# Changing a minibinder against ADP ribosylation factor like GTPase 16

The target is ADP ribosylation factor like GTPase 16 from Myotis myotis.

Target sequence: MGPIWPSYYGNCRSLLFMIDASNPTQLSAACAQLLGLLSAEPLAEAQVLILFNKTDLSCYMTVEEMKSLIRLPDIIACAKQNITVADISARTGTGLTQVLRWLQDTHGAG

Starting binder: QKKIIRILIVVAGSEKKGDSPEEILKFLEKKFTKEGGVPVMIYVDGPKPPDPAVAILLYLVFEAAKKKKKKKKKKKKEEEEEEKIEIRIFYLN

A model of the two together, with the target as the first chain:
Amino acid sequence: MGPIWPSYYGNCRSLLFMIDASNPTQLSAACAQLLGLLSAEPLAEAQVLILFNKTDLSCYMTVEEMKSLIRLPDIIACAKQNITVADISARTGTGLTQVLRWLQDTHGAG
Amino acid sequence: QKKIIRILIVVAGSEKKGDSPEEILKFLEKKFTKEGGVPVMIYVDGPKPPDPAVAILLYLVFEAAKKKKKKKKKKKKEEEEEEKIEIRIFYLN
Repeated sequence: MGPIWPSYYGNCRSLLFMIDASNPTQLSAACAQLLGLLSAEPLAEAQVLILFNKTDLSCYMTVEEMKSLIRLPDIIACAKQNITVADISARTGTGLTQVLRWLQDTHGAG
Repeated sequence: QKKIIRILIVVAGSEKKGDSPEEILKFLEKKFTKEGGVPVMIYVDGPKPPDPAVAILLYLVFEAAKKKKKKKKKKKKEEEEEEKIEIRIFYLN
């Protein structure tokens, strides 16, 4: 049980889950947290955006390898929520237009 | 009278050296109020300040909220309903 997490989930429209793509050593823990959130009933109706951050930094594992390692396509296919994935970098601006459009579509539609 | 839209931002597996979330939040709240945006309340749970990516995500939420306000003016049905955006940020690790 995560005692402070369930009280914060209530009536959530959007979940943005950000994973540090420059630090794969925490990928397994991040995946476990993601799966826990996707399974939480208060988040069952949320729109989900998974963000791989810092994709401009050099890393021994590519983002595509990280996605394969956690079996991201399977997570998306099995989840009740509508899941979108974006690779982003604050330094280069990569992916930010996609995130803005997602936010507009998700909150603009009502 | 007010409708609250909650956005949950979870930051996993990140080591941070960033701006204080309070300074960024105050800047964005002031900018949004001056430009006539939707009222936004931001809560950060955890000791770590947001990194630049989180600050940019917050800005994008404000920009998206501004566009929804313009679109709502074209609708006649829900004309007097005010919306409020609540953002909760969790740093894991």

All structures and effects on binding described here come from computation, not from experiment.

1. The first mutant, L60W, is predicted to bind worse than the starting design, which stays the incumbent. L60, on the binder's second helix, rests against target L96, V99 and L100. Tryptophan keeps both leucines but loses V99, and binder I56 and A64 also give up contacts. The ring is probably too bulky for this close fit between helices.

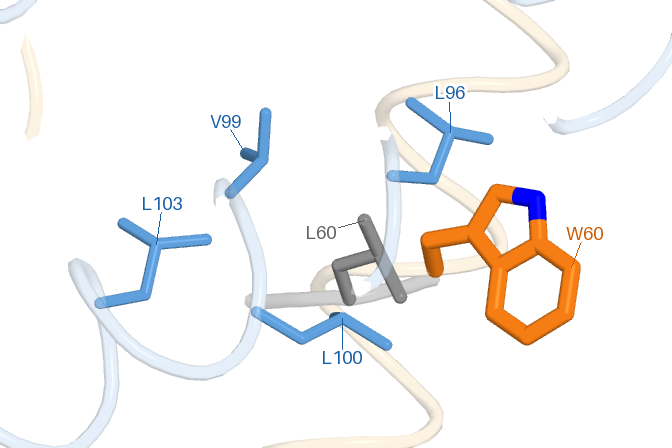
L60W beside target L96, V99, L100 and L103, with the old side chain gray, the new one orange and target residues blue. The close-ups each come from a single predicted structure, whose polar contacts are dashed; the discussion ignores those that don't recur across predictions.

2. A53S leaves predicted binding about the same and is not kept. On the same binder helix, serine preserves alanine's contact with target M18 and adds a hydrogen bond to target N53. That bond may only repay the cost of taking a hydroxyl out of water.

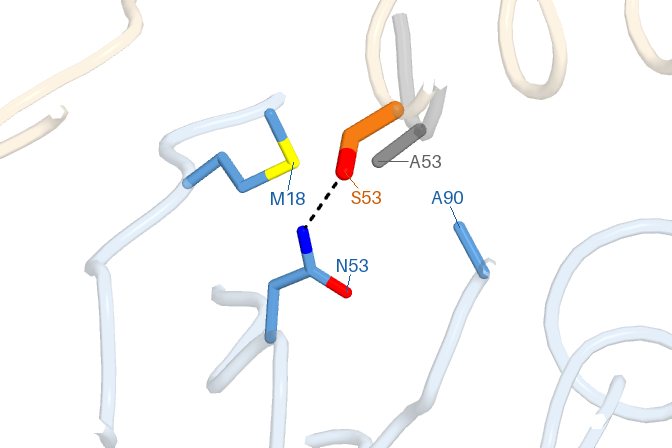
A53S with target M18, N53 and A90.

3. Together, K3Y, E15R and V54Y come out far behind in the prediction. In the incumbent, binder K3 sits near the like charge of target R13, loop residue E15 grazes target D20 and K54, and helical V54 grazes target M18. The mutant cannot be placed reliably on the target, so its contacts cannot tell us which change is responsible.

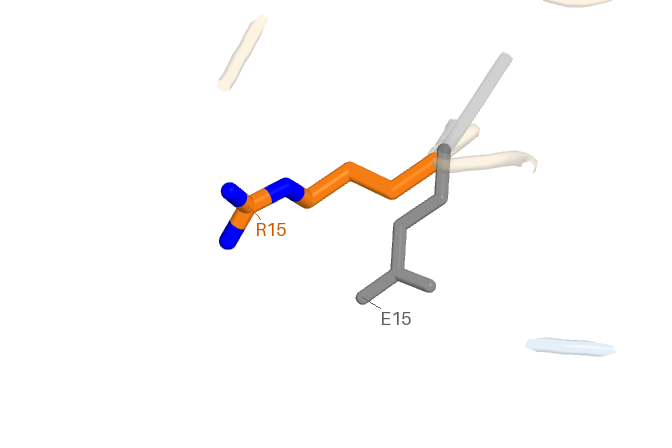
E15R, with no target residue near enough to draw.

4. The mutant carrying I9E, I56L and E63D is predicted to bind far worse. No dependable model of the complex emerges. Binder I56 had leaned on target A90 and L96, while I9 and E63 only brushed target L16 and L100, respectively. A charge at the hydrophobic strand position 9 is a plausible culprit, but it is not tested alone.

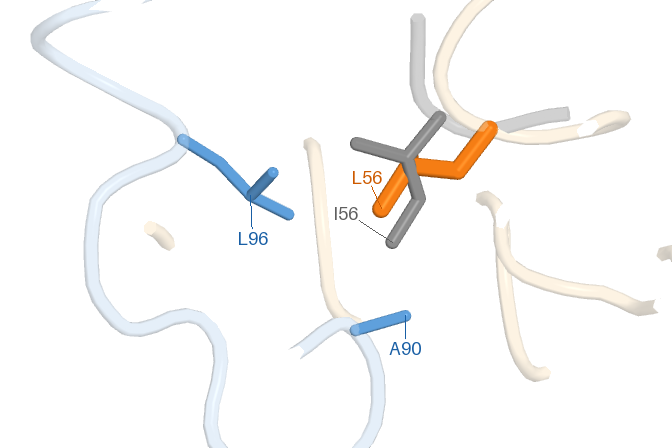
I56L with target A90 and L96.

5. R88F is predicted to stabilize the complex and becomes the incumbent. On the binder's third strand, both the old and new side chains lie against target Y8. Phenylalanine probably suits this aromatic neighbor better than a flexible, charged arginine does. The gain comes even though binder A12 loses a backbone hydrogen bond to target D20.

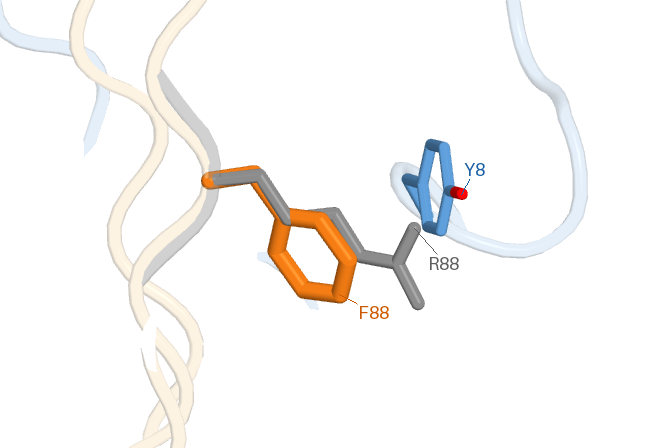
R88F with target Y8.

6. Combining I7T, V11I and V54F is predicted to destabilize the complex severely. In the incumbent's first strand, I7 touches target S14 and H107, and V11 touches target M18; the mutant has no trustworthy docked arrangement. As in mutant 3, an aromatic ring replaces binder V54, which hints at crowding near target M18 without establishing it.

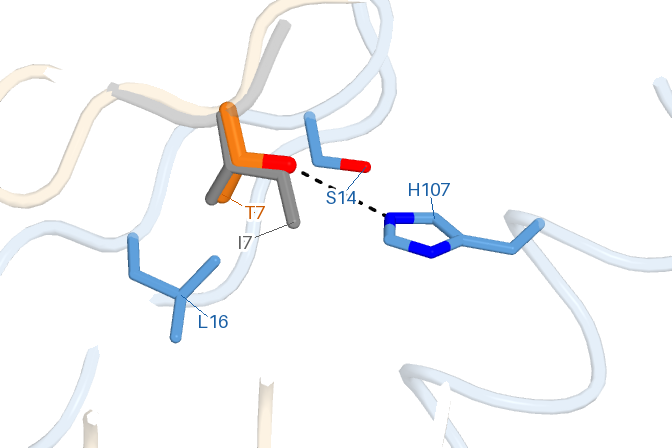
I7T with target S14, L16 and H107.

7. With D45L and L60I, the binder is predicted to bind far worse. It settles in a different position, where the new loop leucine reaches target W5 but I60 loses the hold that L60 had on target L96, V99 and L100. Binder L57 also leaves target L16, and binder K68 leaves target H107. A loosened helix could explain the result, though either change might cause it.

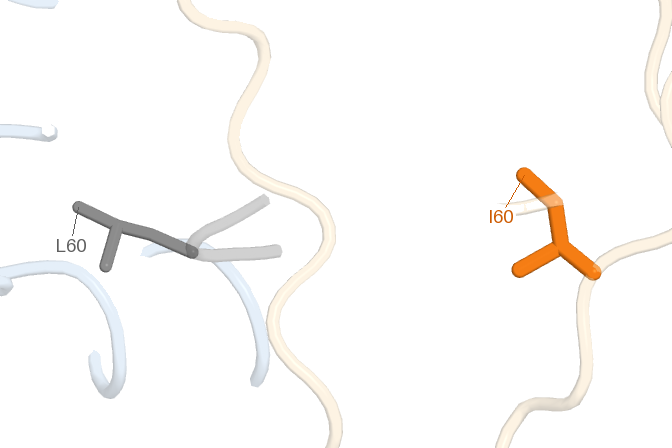
L60I, with the old binder overlaid on the new pose and no target residue close enough to draw.

8. R6I, E63Q and F90W put the mutant far behind in the prediction. Its placement is too uncertain to read contacts from. Previously, binder R6 made backbone hydrogen bonds with target R13 and S14, binder F90 lay against target W5 and Y8, and binder E63 hardly reached target L100. The three effects cannot be separated.

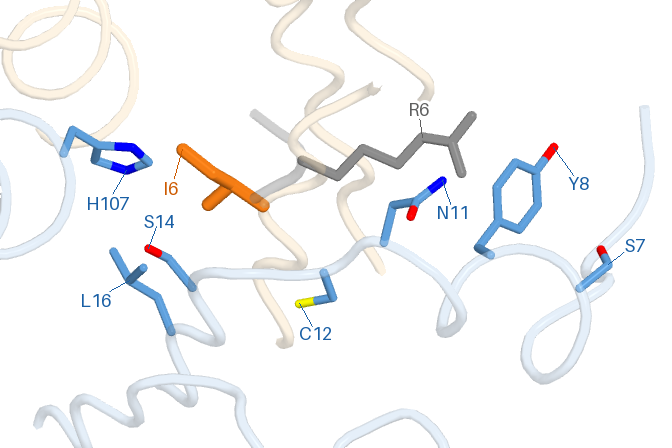
R6I with nearby target residues, including Y8, C12, S14 and H107.

9. The mutant with K16E, A55L and K68R is predicted to bind better, and all three changes are carried forward. Binder positions 16, in a loop, and 55, in the second helix, have no lasting target contact before or after. R68 stays against target H107 but lacks lysine's hydrogen bond to its backbone. Meanwhile, binder L8 gains target L43 and binder V10 gains target L15. A better-seated first strand may account for the gain, but no single change can be credited.

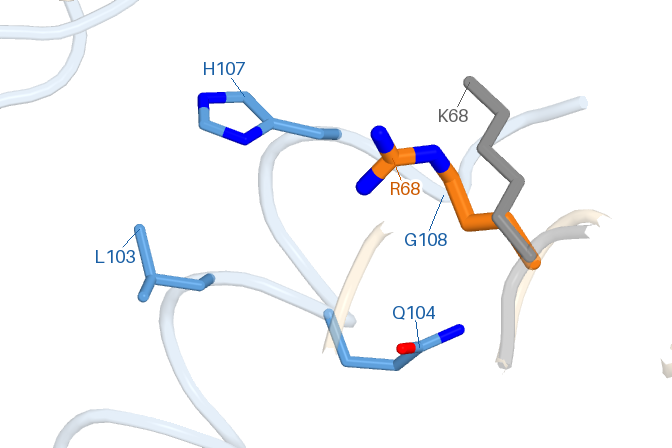
K68R with target L103, Q104, H107 and G108.

10. Q1S with A65M comes out ahead in the prediction and takes over as incumbent. The binder's first residue stays clear of the target, whereas M65 reaches target H107, which alanine did not. Binder E16 now forms a salt bridge with target K54, and R68 hydrogen-bonds to the target H107 backbone, although binder I5 and L60 lose contact with target H107 and L100, respectively. Methionine's long, nonpolar side chain is the likelier contributor, but the changes are only tested together.

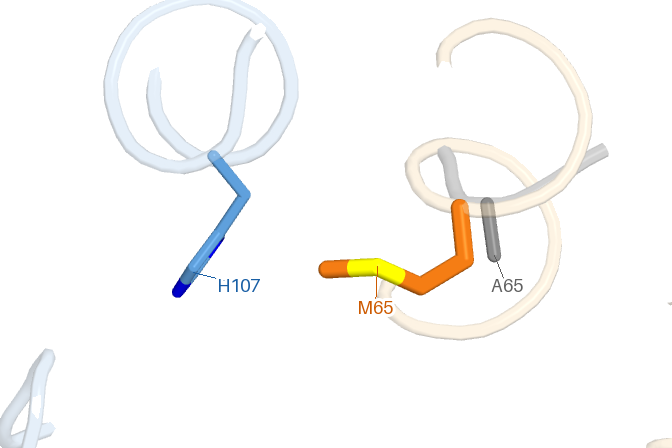
A65M with target H107.

11. V10E plus L92M is predicted to destabilize the complex greatly. Binder V10 had nestled among target L15, F17 and L37 while its backbone paired with target L16 and M18. Glutamate loses all of this and touches target M1 in a repositioned complex. M92 extends leucine's contact with target Q33 to Q26, A29 and A30, yet the incumbent stands. Most likely, the hydrophobic site around position 10 cannot accommodate a charge.

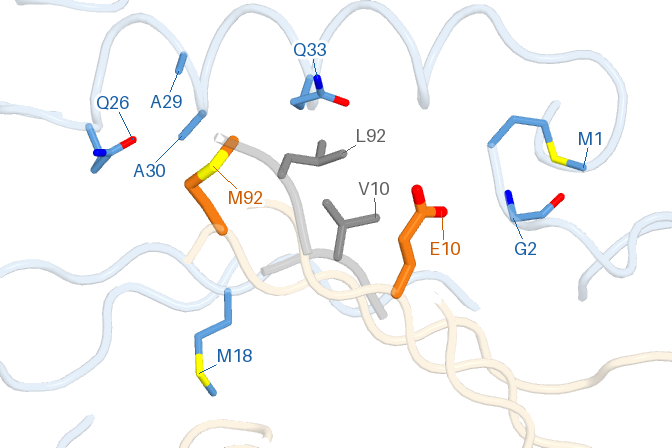
V10E and L92M, with the old binder overlaid on the new pose, beside target residues including M1, M18, A30 and Q33.

12. The prediction has S14L with L92N binding worse. Binder loop position 14 trades a glancing contact with target D20 for one with target Q26. On the third strand, N92 remains against target Q33 and adds a hydrogen bond to it. The contacts do not explain the decline, but they show that an extra hydrogen bond is no guarantee of improvement.

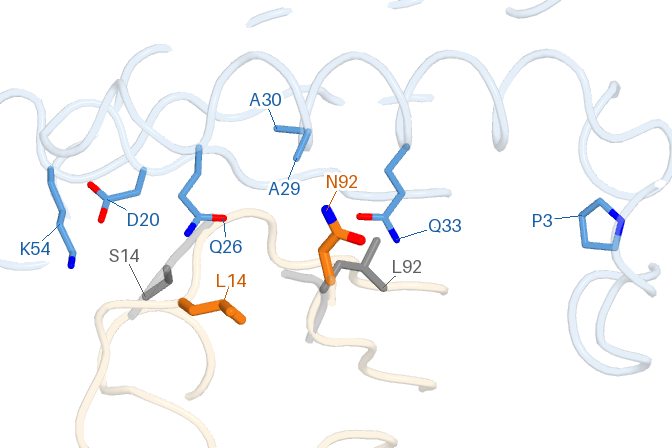
L92N and S14L with target residues including D20, Q26, A30 and Q33.

13. L8M and L60V finish about level with the incumbent in the prediction and are not adopted. Binder M8 preserves leucine's contacts with target W5, L15 and L43, along with the backbone pairing. V60 keeps target V99 and exchanges L96 for L100. Since valine is tolerated here, branching next to the backbone is not enough to explain the result with isoleucine in mutant 7.

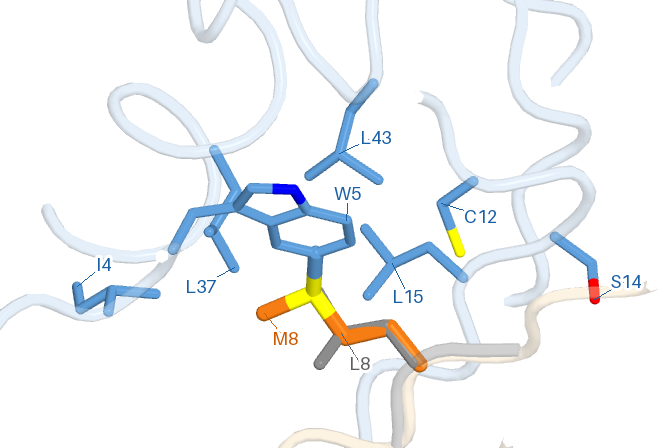
L8M with target residues including W5, L15, L37 and L43.

14. F90N is predicted to bind worse, so phenylalanine stays. Its ring, on the binder's third strand, had rested against target W5, while asparagine finds no lasting partner. The binder moves, losing both the E16 salt bridge to target K54 and the L92 contact with target Q33. This suggests that the ring helps hold the binder in place.

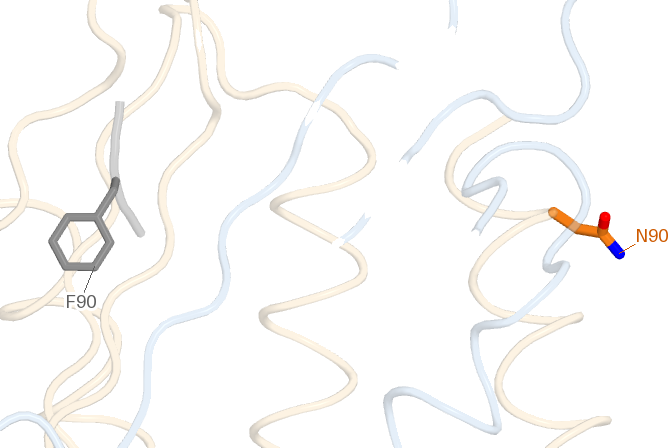
F90N, with the old binder overlaid on the new pose and no target residue within drawing range.

15. K71E with F88Y makes little difference to predicted stability, and the incumbent remains. Binder E71, in the second helix, hydrogen-bonds to the backbone of target A109, which lysine only skimmed. Binder F88 by now lies against target Y9, and tyrosine retains just a trace of that contact. The two effects may cancel, or both may be small.

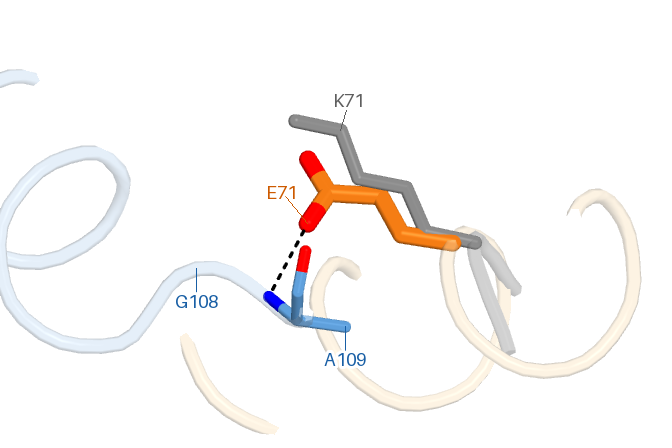
K71E with target G108 and A109.

16. The combination of I5E, A12R and E16Y falls far behind in the prediction. Binder E5 gains a hydrogen bond to target H107, but Y16 cannot keep the salt bridge to target K54. R12 retains target A30 and backbone pairing while losing target F17, and its neighbors V10 and V11 lose target L15 and M18, respectively. Arginine may be too large for alanine's place on the strand, though the lost salt bridge could matter too.

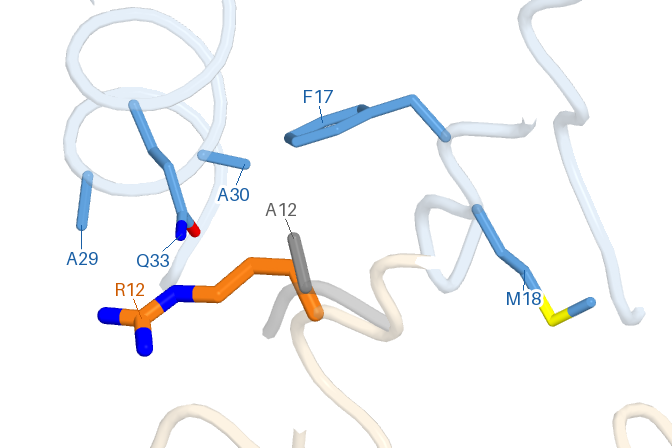
A12R with target F17, M18, A29, A30 and Q33.

17. K71R is predicted to bind about as well as the incumbent and is not retained. Both side chains are long and positive, and both only skim target A109, so this binder position appears to contribute little.

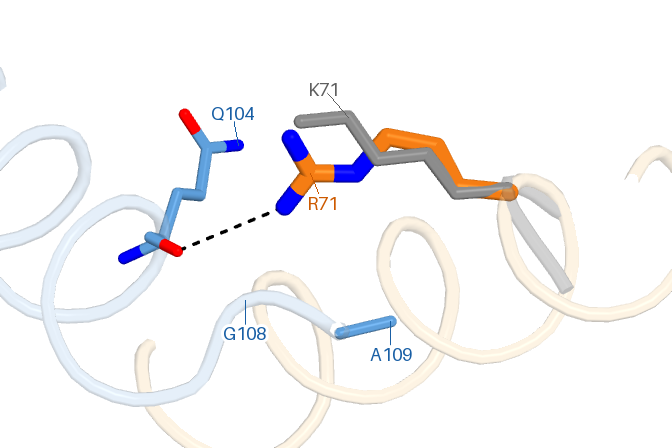
K71R with target Q104, G108 and A109.

The best design overall is mutant 10, which carries Q1S, K16E, A55L, A65M, K68R and R88F. It is predicted to bind far better than the starting design, and its interface is modelled with confidence.

Final binder: SKKIIRILIVVAGSEEKGDSPEEILKFLEKKFTKEGGVPVMIYVDGPKPPDPAVLILLYLVFEAMKKRKKKKKKKKKEEEEEEKIEIFIFYLN

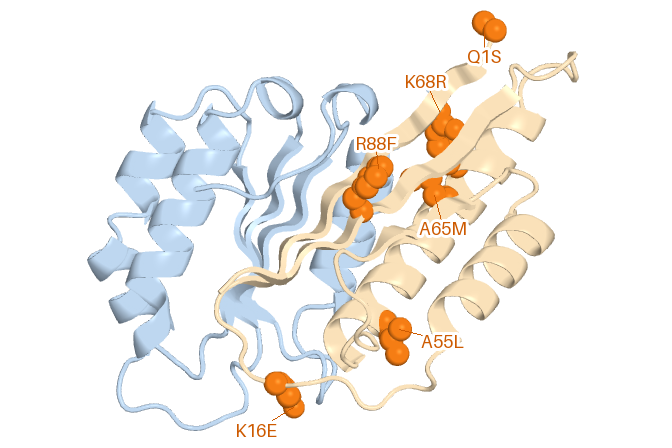
The final complex, with the target pale blue, the binder pale orange and side chains that differ from the start as orange spheres.

For this target, the predictions favor a binder strand whose backbone, at positions 6, 8, 10 and 12, pairs with target R13, S14, L16 and M18. Its side chains are best kept nonpolar where they meet hydrophobic surface: leucine or methionine at 8, valine at 10 and a small alanine at 12. Alongside it, binder A53, I56, L57, L60, V61 and A64 form a helical face that covers target L16, M18, L51, A90 and the helix from L96 to Q104, with a medium-sized aliphatic residue preferred at 60.

At the edges, the predictions favor phenylalanines at binder positions 88 and 90, near target W5, Y8 and Y9. The best design also sets M65 and R68 against target H107, E16 against target K54 and L92 against target Q33, though none of these is tested alone. The clearest things to avoid are tryptophan at binder position 60 and a small polar residue in place of F90. Charges at 9, 10 or 12 and aromatic rings at 54 also look unfavorable, on the weaker evidence of combined changes. Added hydrogen bonds at the rim bring no evident predicted gain by themselves, so preserving the strand pairing and hydrophobic fit comes first.